User: How can a nanobody grip a surface where greasy side chains lie among charged ones and exposed backbone? The target is a bacterial BFN domain-containing protein.

Target sequence: MYIQMKVAGLTLDSSSNTPVLLLRDEAEKHLVPIWIGIVEASAIATELEKIPIARPMTHDLIKSVVVALGATVERVEVTDLRDNTYYAAIHMRTAQGVHVIDARPSDAIALALRAGANIFVEERVIEKSTRGGESPHSGSSDKDKWTEFLESLDPEDFGKYKM

Starting nanobody: QVQLVESGGGVVQAGGSLRLSCAASGSIYSINIMAWYRQAPGNVRRLVAAIFVLDDRTNYEDSVRGRFTISRDNAENTVSLQMNSLKPEDTAIYYCNVERNIFGLGKRVNSWGQGTQVTVSS

This is the structural model for those sequences.
């Protein structure tokens, strides 16, 4: 069974320096974190923050091709999580019917955001994400993470940390 | 751009409690960390508490651990600091801070509130 979700945000897993896409249902009962690449995170962030882009990027181009061919992105689905790999599908409607296209969740969601399509997550993916909701890497100590946080501060904020 | 609006400061007797709140608006989708800092007169601004958006994990300055609780409300994009068992040493200007990542630019950006005064009298 699929649950409709929305992009709640894009954050950073500072222990691994890896972007994390956050999906949340409207009832706010579930949070699904999906670790993604920096390039894919950039594509999602650009649309989420409405960052002006001088030239169309890859996902903008994909949407333009879809529109030029008279097709519609009907919905996207995060369909499975197997061996730490997420699977997704793009449901695309054309004059000939609905085509189901295999995709990474990051690309499917980047397209969905641009196309205004709804995002769905299969219930088993939510269950697997909740049980494995720990950071994918926990080799850093709490002190290392605290240090990373402090180092992220802009020097122009001038807060000195010495006593 | 992120705008931060703080509230909840004031004057309280030692042993009392206050709750600070900070609402974030604007470019809120890429926030990594929400935090509270404080600056006592004649001192540098110091981290009091932080909360990570990914997993709501928290970290506290040793002097406030067990007395202060940082929390956030995802629906309202707010971070709060519950301050219990307040001491005169807690007197400071408290600042809300968010760190966000600009993935398209590979940068981390910090935004600050205007600060709210907390005064703990003996």
């Amino acid at each position: 069974m699929y649950i409709q979700m929305k992009v709640a945000g894009l954050t950073l897993d500072s222990s691994s320096n890896t972007p994390v896409l956050l999906l949340r249902d409207e009832a706010e009962k579930h949070l699904v974190p999906i670790w993604i690449g920096i390039v894919e995170a950039s594509a999602i962030a650009t649309e989420l923050e409405k960052i002006p882009i001088a030239r169309p990027m890859t996902h903008d181009l994909i949407k333009s091709v879809v529109v030029a061919l008279g097709a519609t992105v009907e919905r996207v689905e995060v369909t499975d999580l197997r061996d730490n790999t997420y699977y997704a599908a793009i449901h695309m409607r054309t004059a000939q019917g609905v085509h189901v296209i295999d995709a990474r969740p990051s690309d499917a969601i980047a397209l969905a955001l641009r196309a205004g399509a709804n995002i769905f997550v299969e219930e088993r993916v939510i269950e697997k994400s909740t049980r494995g909701g720990e950071s994918p890497h926990s080799g850093s100590s709490d002190k290392d993470k605290w240090t990373e946080f402090l180092e992220s501060l802009d020097p122009e904020d001038f807060g000195k940390y010495k006593m | 751009q992120v705008q931060l609006v703080e509230s909840g400061g004031g004057v309280v007797q030692a042993g009392g409690s206050l709750r600070l709140s900070c609402a974030a608006s604007g470019s809120i989708y890429s926030i990594n960390i929400m935090a509270w800092y404080r600056q006592a007169p004649g001192n540098v601004r110091r981290l009091v508490a932080a909360i990570f958006v990914l997993d709501d994990r928290t970290n506290y300055e040793d002097s406030v651990r067990g007395r202060f609780t940082i929390s956030r409300d995802n629906a309202e994009n707010t971070v709060s600091l519950q301050m219990n068992s307040l001491k005169p040493e807690d007197t400071a200007i408290y600042y809300c801070n968010v760190e966000r990542n600009i993935f398209g630019l590979g940068k981390r950006v910090n935004s600050w509130g205007q600060g709210t005064q907390v005064t703990v009298s003996s």

Advisor: It has to cover nonpolar patches without stranding polar groups away from water. All structures here, and all gains, losses and ties, are computed estimates, not measurements. Numbering runs sequentially along each chain, not by an antibody scheme.

User: The nanobody's I33, in CDR1, rests against target F149. What does I33V do?

Advisor: Predicted binding is essentially unchanged. Valine still reaches F149, so the extra carbon seems dispensable. The starting sequence remains the working design.

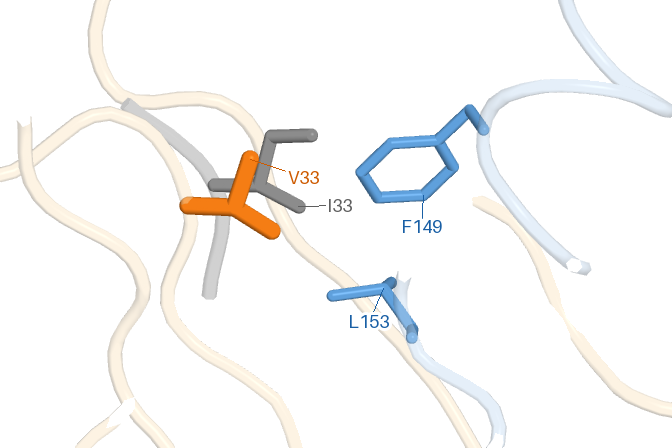
I33V beside target F149 and L153, with the old side chain gray, the new one orange and target residues blue. Here and below, any dashes link polar atoms that lie close in one sampled model; only those that persist from model to model count as bonds in the text.

User: G104 in CDR3 only grazes target S42. What about G104N?

Advisor: It ranks better and enters the working design. Asparagine brushes target S42 and I51, while framework W112 gains target F158 and binder A50 loses F149. Such light contacts explain little, though replacing glycine may steady the loop.

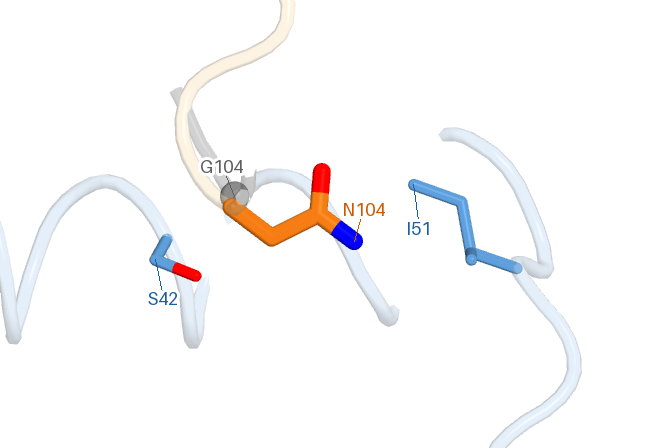
G104N with target S42 and I51.

User: And G26D, where the CDR1 glycine skims target E49?

Advisor: The calculation shows no real preference, so glycine stays. Aspartate makes no lasting contact and probably faces water, although binder S30 gains a hydrogen bond to E49.

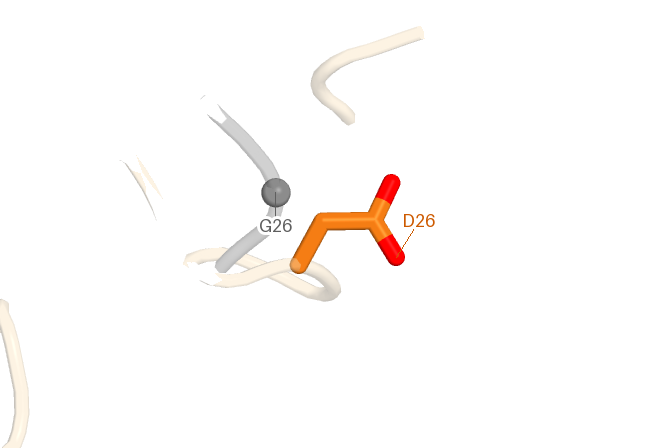
G26D, with no target residue near enough to draw.

User: R57 in CDR2 lies against target K145, positive beside positive. How does R57A fare?

Advisor: It ranks about the same, and arginine is retained. Alanine only brushes target H137 and K145. Relief from repulsion may offset the lost packing.

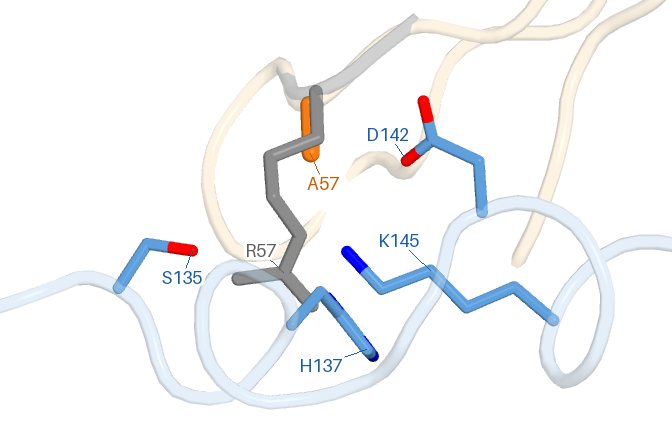
R57A with target S135, H137, D142 and K145.

User: L54, also in CDR2, nestles against target T11, D13 and V20. What happens with L54K?

Advisor: Predicted binding is sharply reduced, and leucine stays. The variant cannot be placed reliably on the target, so its contacts are unknown. Despite the nearby D13, burying a charge against V20 is plausibly costly.

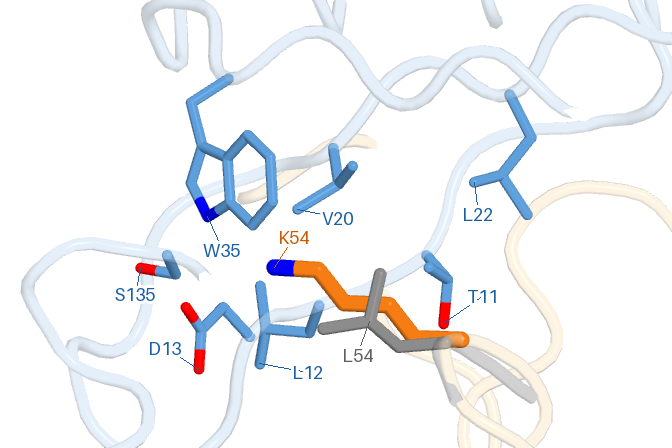
L54K laid onto the earlier design's pose, with target residues including T11, D13 and V20.

User: I28 in CDR1 grazes target E49, and N110 in CDR3 grazes target L153. What about I28G/N110V?

Advisor: The pair is strongly disfavored by the calculation and is dropped. Valine packs against L153, but glycine loses touch with the target. Binder Y29 loses its backbone hydrogen bond to E49, and binder I33 and L47 leave target F149 and W146. Glycine may loosen CDR1, but neither substitution can be blamed individually.

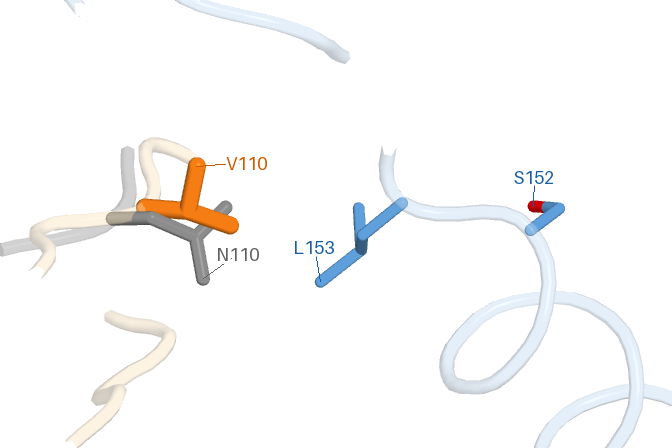
N110V with target S152 and L153.

User: S30 in CDR1 lightly meets target L10, A45 and E49. R108 in CDR3 lies on target L12 and hydrogen-bonds to N17. How does S30T/R108K do?

Advisor: The modelled interaction gets stronger, and both substitutions join the working design. Threonine settles against E49, while lysine merely brushes L12. Binder Y29 gains target A8, and binder A50 and F52 gain F149. Better packing may be responsible, but the credit cannot be divided.

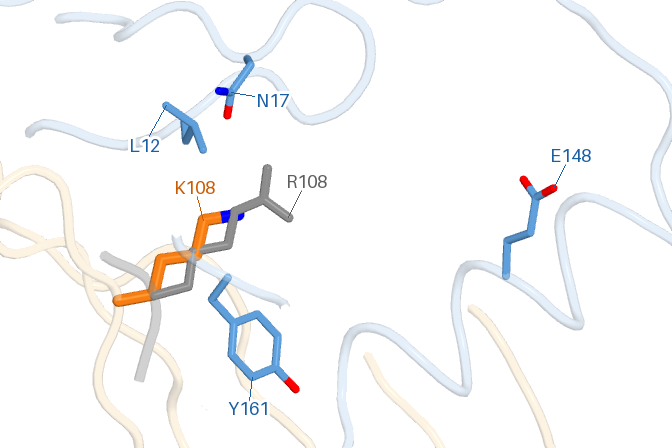
R108K with target residues including L12 and N17.

User: In CDR3, E99 skims target L153, and F103 sits among target L10, P19, I38, A41 and S42. What does E99D/F103D do?

Advisor: It ranks far worse and is discarded. Neither aspartate holds a contact, and the nanobody shifts, bringing its I102 and L105 onto target P19 and I38. A charge probably suits that greasy pocket poorly, though E99D could contribute.

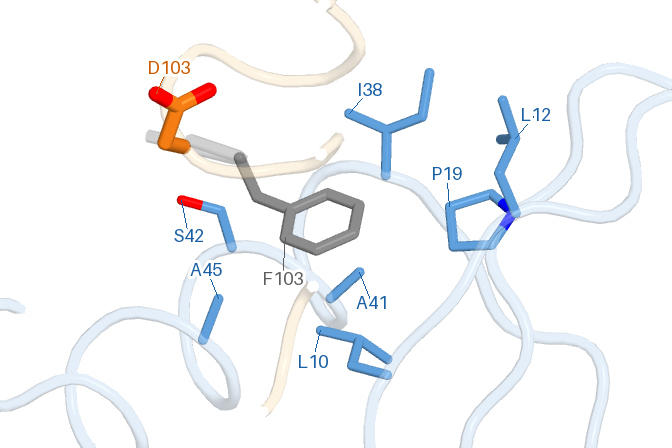
F103D with target residues including L10, P19, I38 and A41.

User: Binder T30 now leans on target E49. What about T30Q?

Advisor: The calculation favors it, so the working design takes glutamine. It only brushes target L10, A45 and E49, but the pose moves: framework E61 and R65 reach target W146 and D142, and CDR3's N101 reaches L12. The benefit may come from this repositioning.

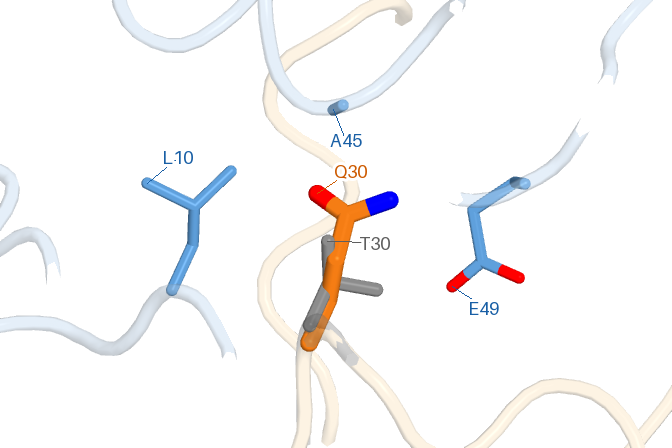
T30Q with target L10, A45 and E49.

User: F52 in CDR2 packs against target F149. How does F52L compare?

Advisor: Predicted binding hardly changes, and phenylalanine is kept. Leucine just reaches target W146, and the pose shifts, breaking the contacts of binder E61 and R65. Those contacts alone therefore seem not to decide the ranking.

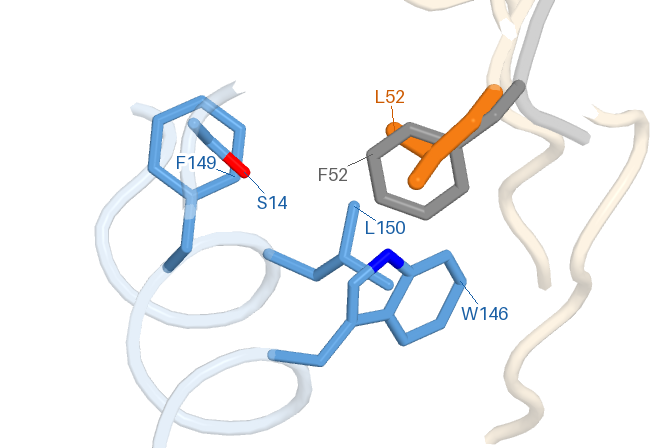
F52L with target S14, W146, F149 and L150.

User: Binder F103 currently contacts target L10, T11, L12, P19, I38 and A41. What happens with F103I?

Advisor: The modelled interaction gets weaker, so F103 stays. Isoleucine keeps P19, I38 and A41 and adds S42, but no longer reaches the strand from L10 to L12. Though nonpolar, it appears too small to span the pocket.

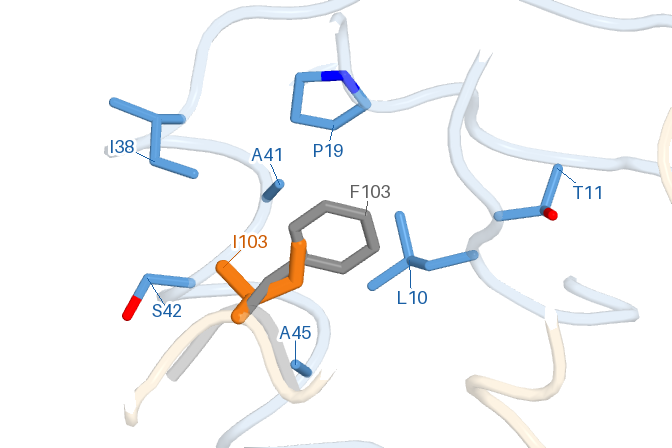
F103I with target residues including L10, P19, I38 and A41.

User: Binder Q30 skims target L10, A45 and E49, and I33 rests on F149. What about Q30T/I33A?

Advisor: This pair ranks worse and is set aside. Threonine returns to E49, alanine scarcely reaches F149, and the pose shifts, again costing the E61 and R65 contacts. Threonine already ranked below glutamine, so alanine's share is uncertain.

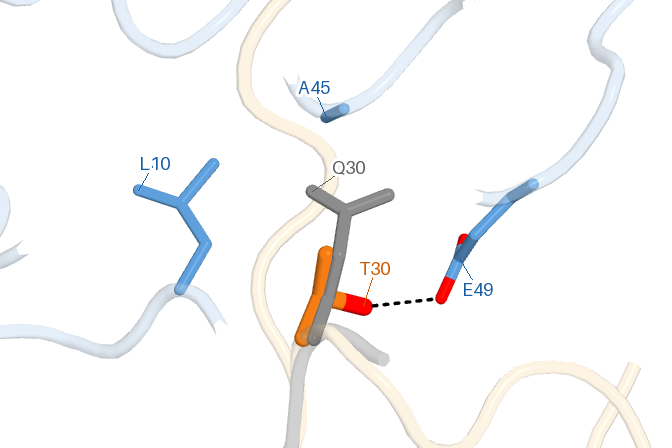
Q30T with target L10, A45 and E49.

User: What does F103N do in the pocket where the ring meets target L10, P19 and I38?

Advisor: Predicted binding is greatly reduced, and the ring is retained. Asparagine hydrogen-bonds to target S42 but gives up the packing, and in the shifted pose binder N104 leaves target A45 and I51. With the isoleucine and aspartate variants, this suggests the pocket needs both bulk and nonpolar character.

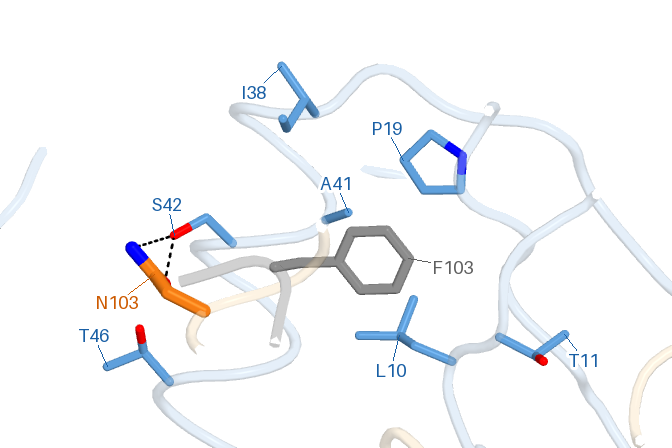
F103N with target residues including L10, P19, I38 and S42.

User: Binder N110 now lightly touches target D154 and D157. And N110Y?

Advisor: The ranking stays about level, and asparagine remains. Tyrosine lies against target L153 and hydrogen-bonds to the S152 backbone, but the pose moves, and binder N59, R65 and N101 lose contacts. Gains and losses may cancel.

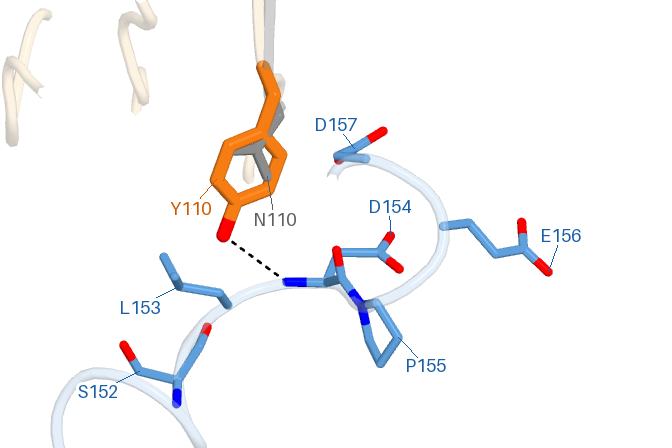
N110Y with target residues including S152, L153, D154 and D157.

User: Binder N104 sits against target A45 and I51. How does N104R fare?

Advisor: Predicted binding is roughly unchanged, leaving the working design intact. Arginine only grazes target S42, T46 and I51. Both it and asparagine may serve mainly by being less flexible in the backbone than glycine.

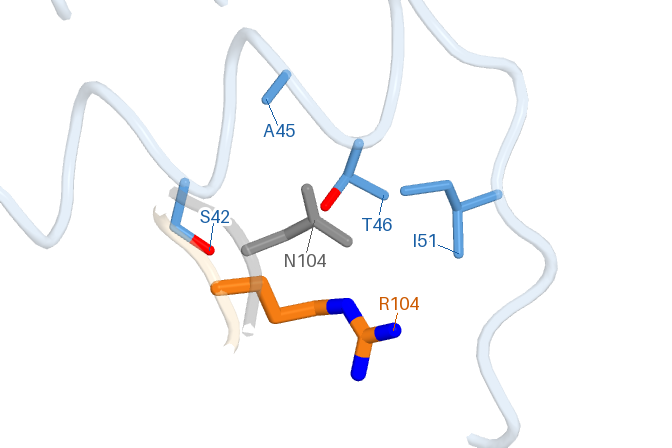
N104R with target S42, A45, T46 and I51.

User: Which design comes out best overall?

Advisor: The one carrying S30Q/G104N/R108K. It ranks far better than the start, and its interface is predicted with confidence.

Its sequence: QVQLVESGGGVVQAGGSLRLSCAASGSIYQINIMAWYRQAPGNVRRLVAAIFVLDDRTNYEDSVRGRFTISRDNAENTVSLQMNSLKPEDTAIYYCNVERNIFNLGKKVNSWGQGTQVTVSS

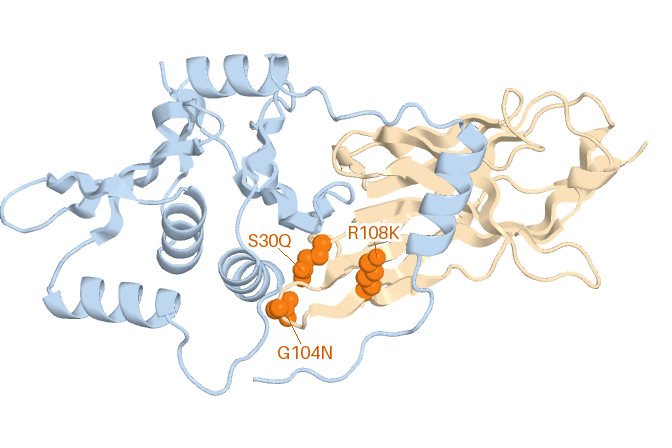
The final complex, target pale blue and nanobody pale orange, with side chains that differ from the start as orange spheres.

User: So what does this target want from a binder?

Advisor: The predictions favor a large nonpolar side chain at binder position 103, with phenylalanine the best tried, filling the pocket of target L10, P19, I38 and A41. They also favor leucine over lysine at 54, against target T11, D13 and V20.

In the model, CDR1 grips the target strand from L10 to L12 through hydrogen bonds from Y29, I31 and N32, though these residues go unvaried. Binder I33, L47, A50, F52 and N59 cover the helix bearing target W146 and F149, where valine at 33 or leucine at 52 is tolerated.

At the rim, the calculation prefers glutamine at 30 and asparagine or arginine at 104, while K108 is supported only as part of a pair. The substitutions to avoid, by these predictions, are smaller, polar or charged residues at 103, lysine at 54, and the combination I28G/N110V.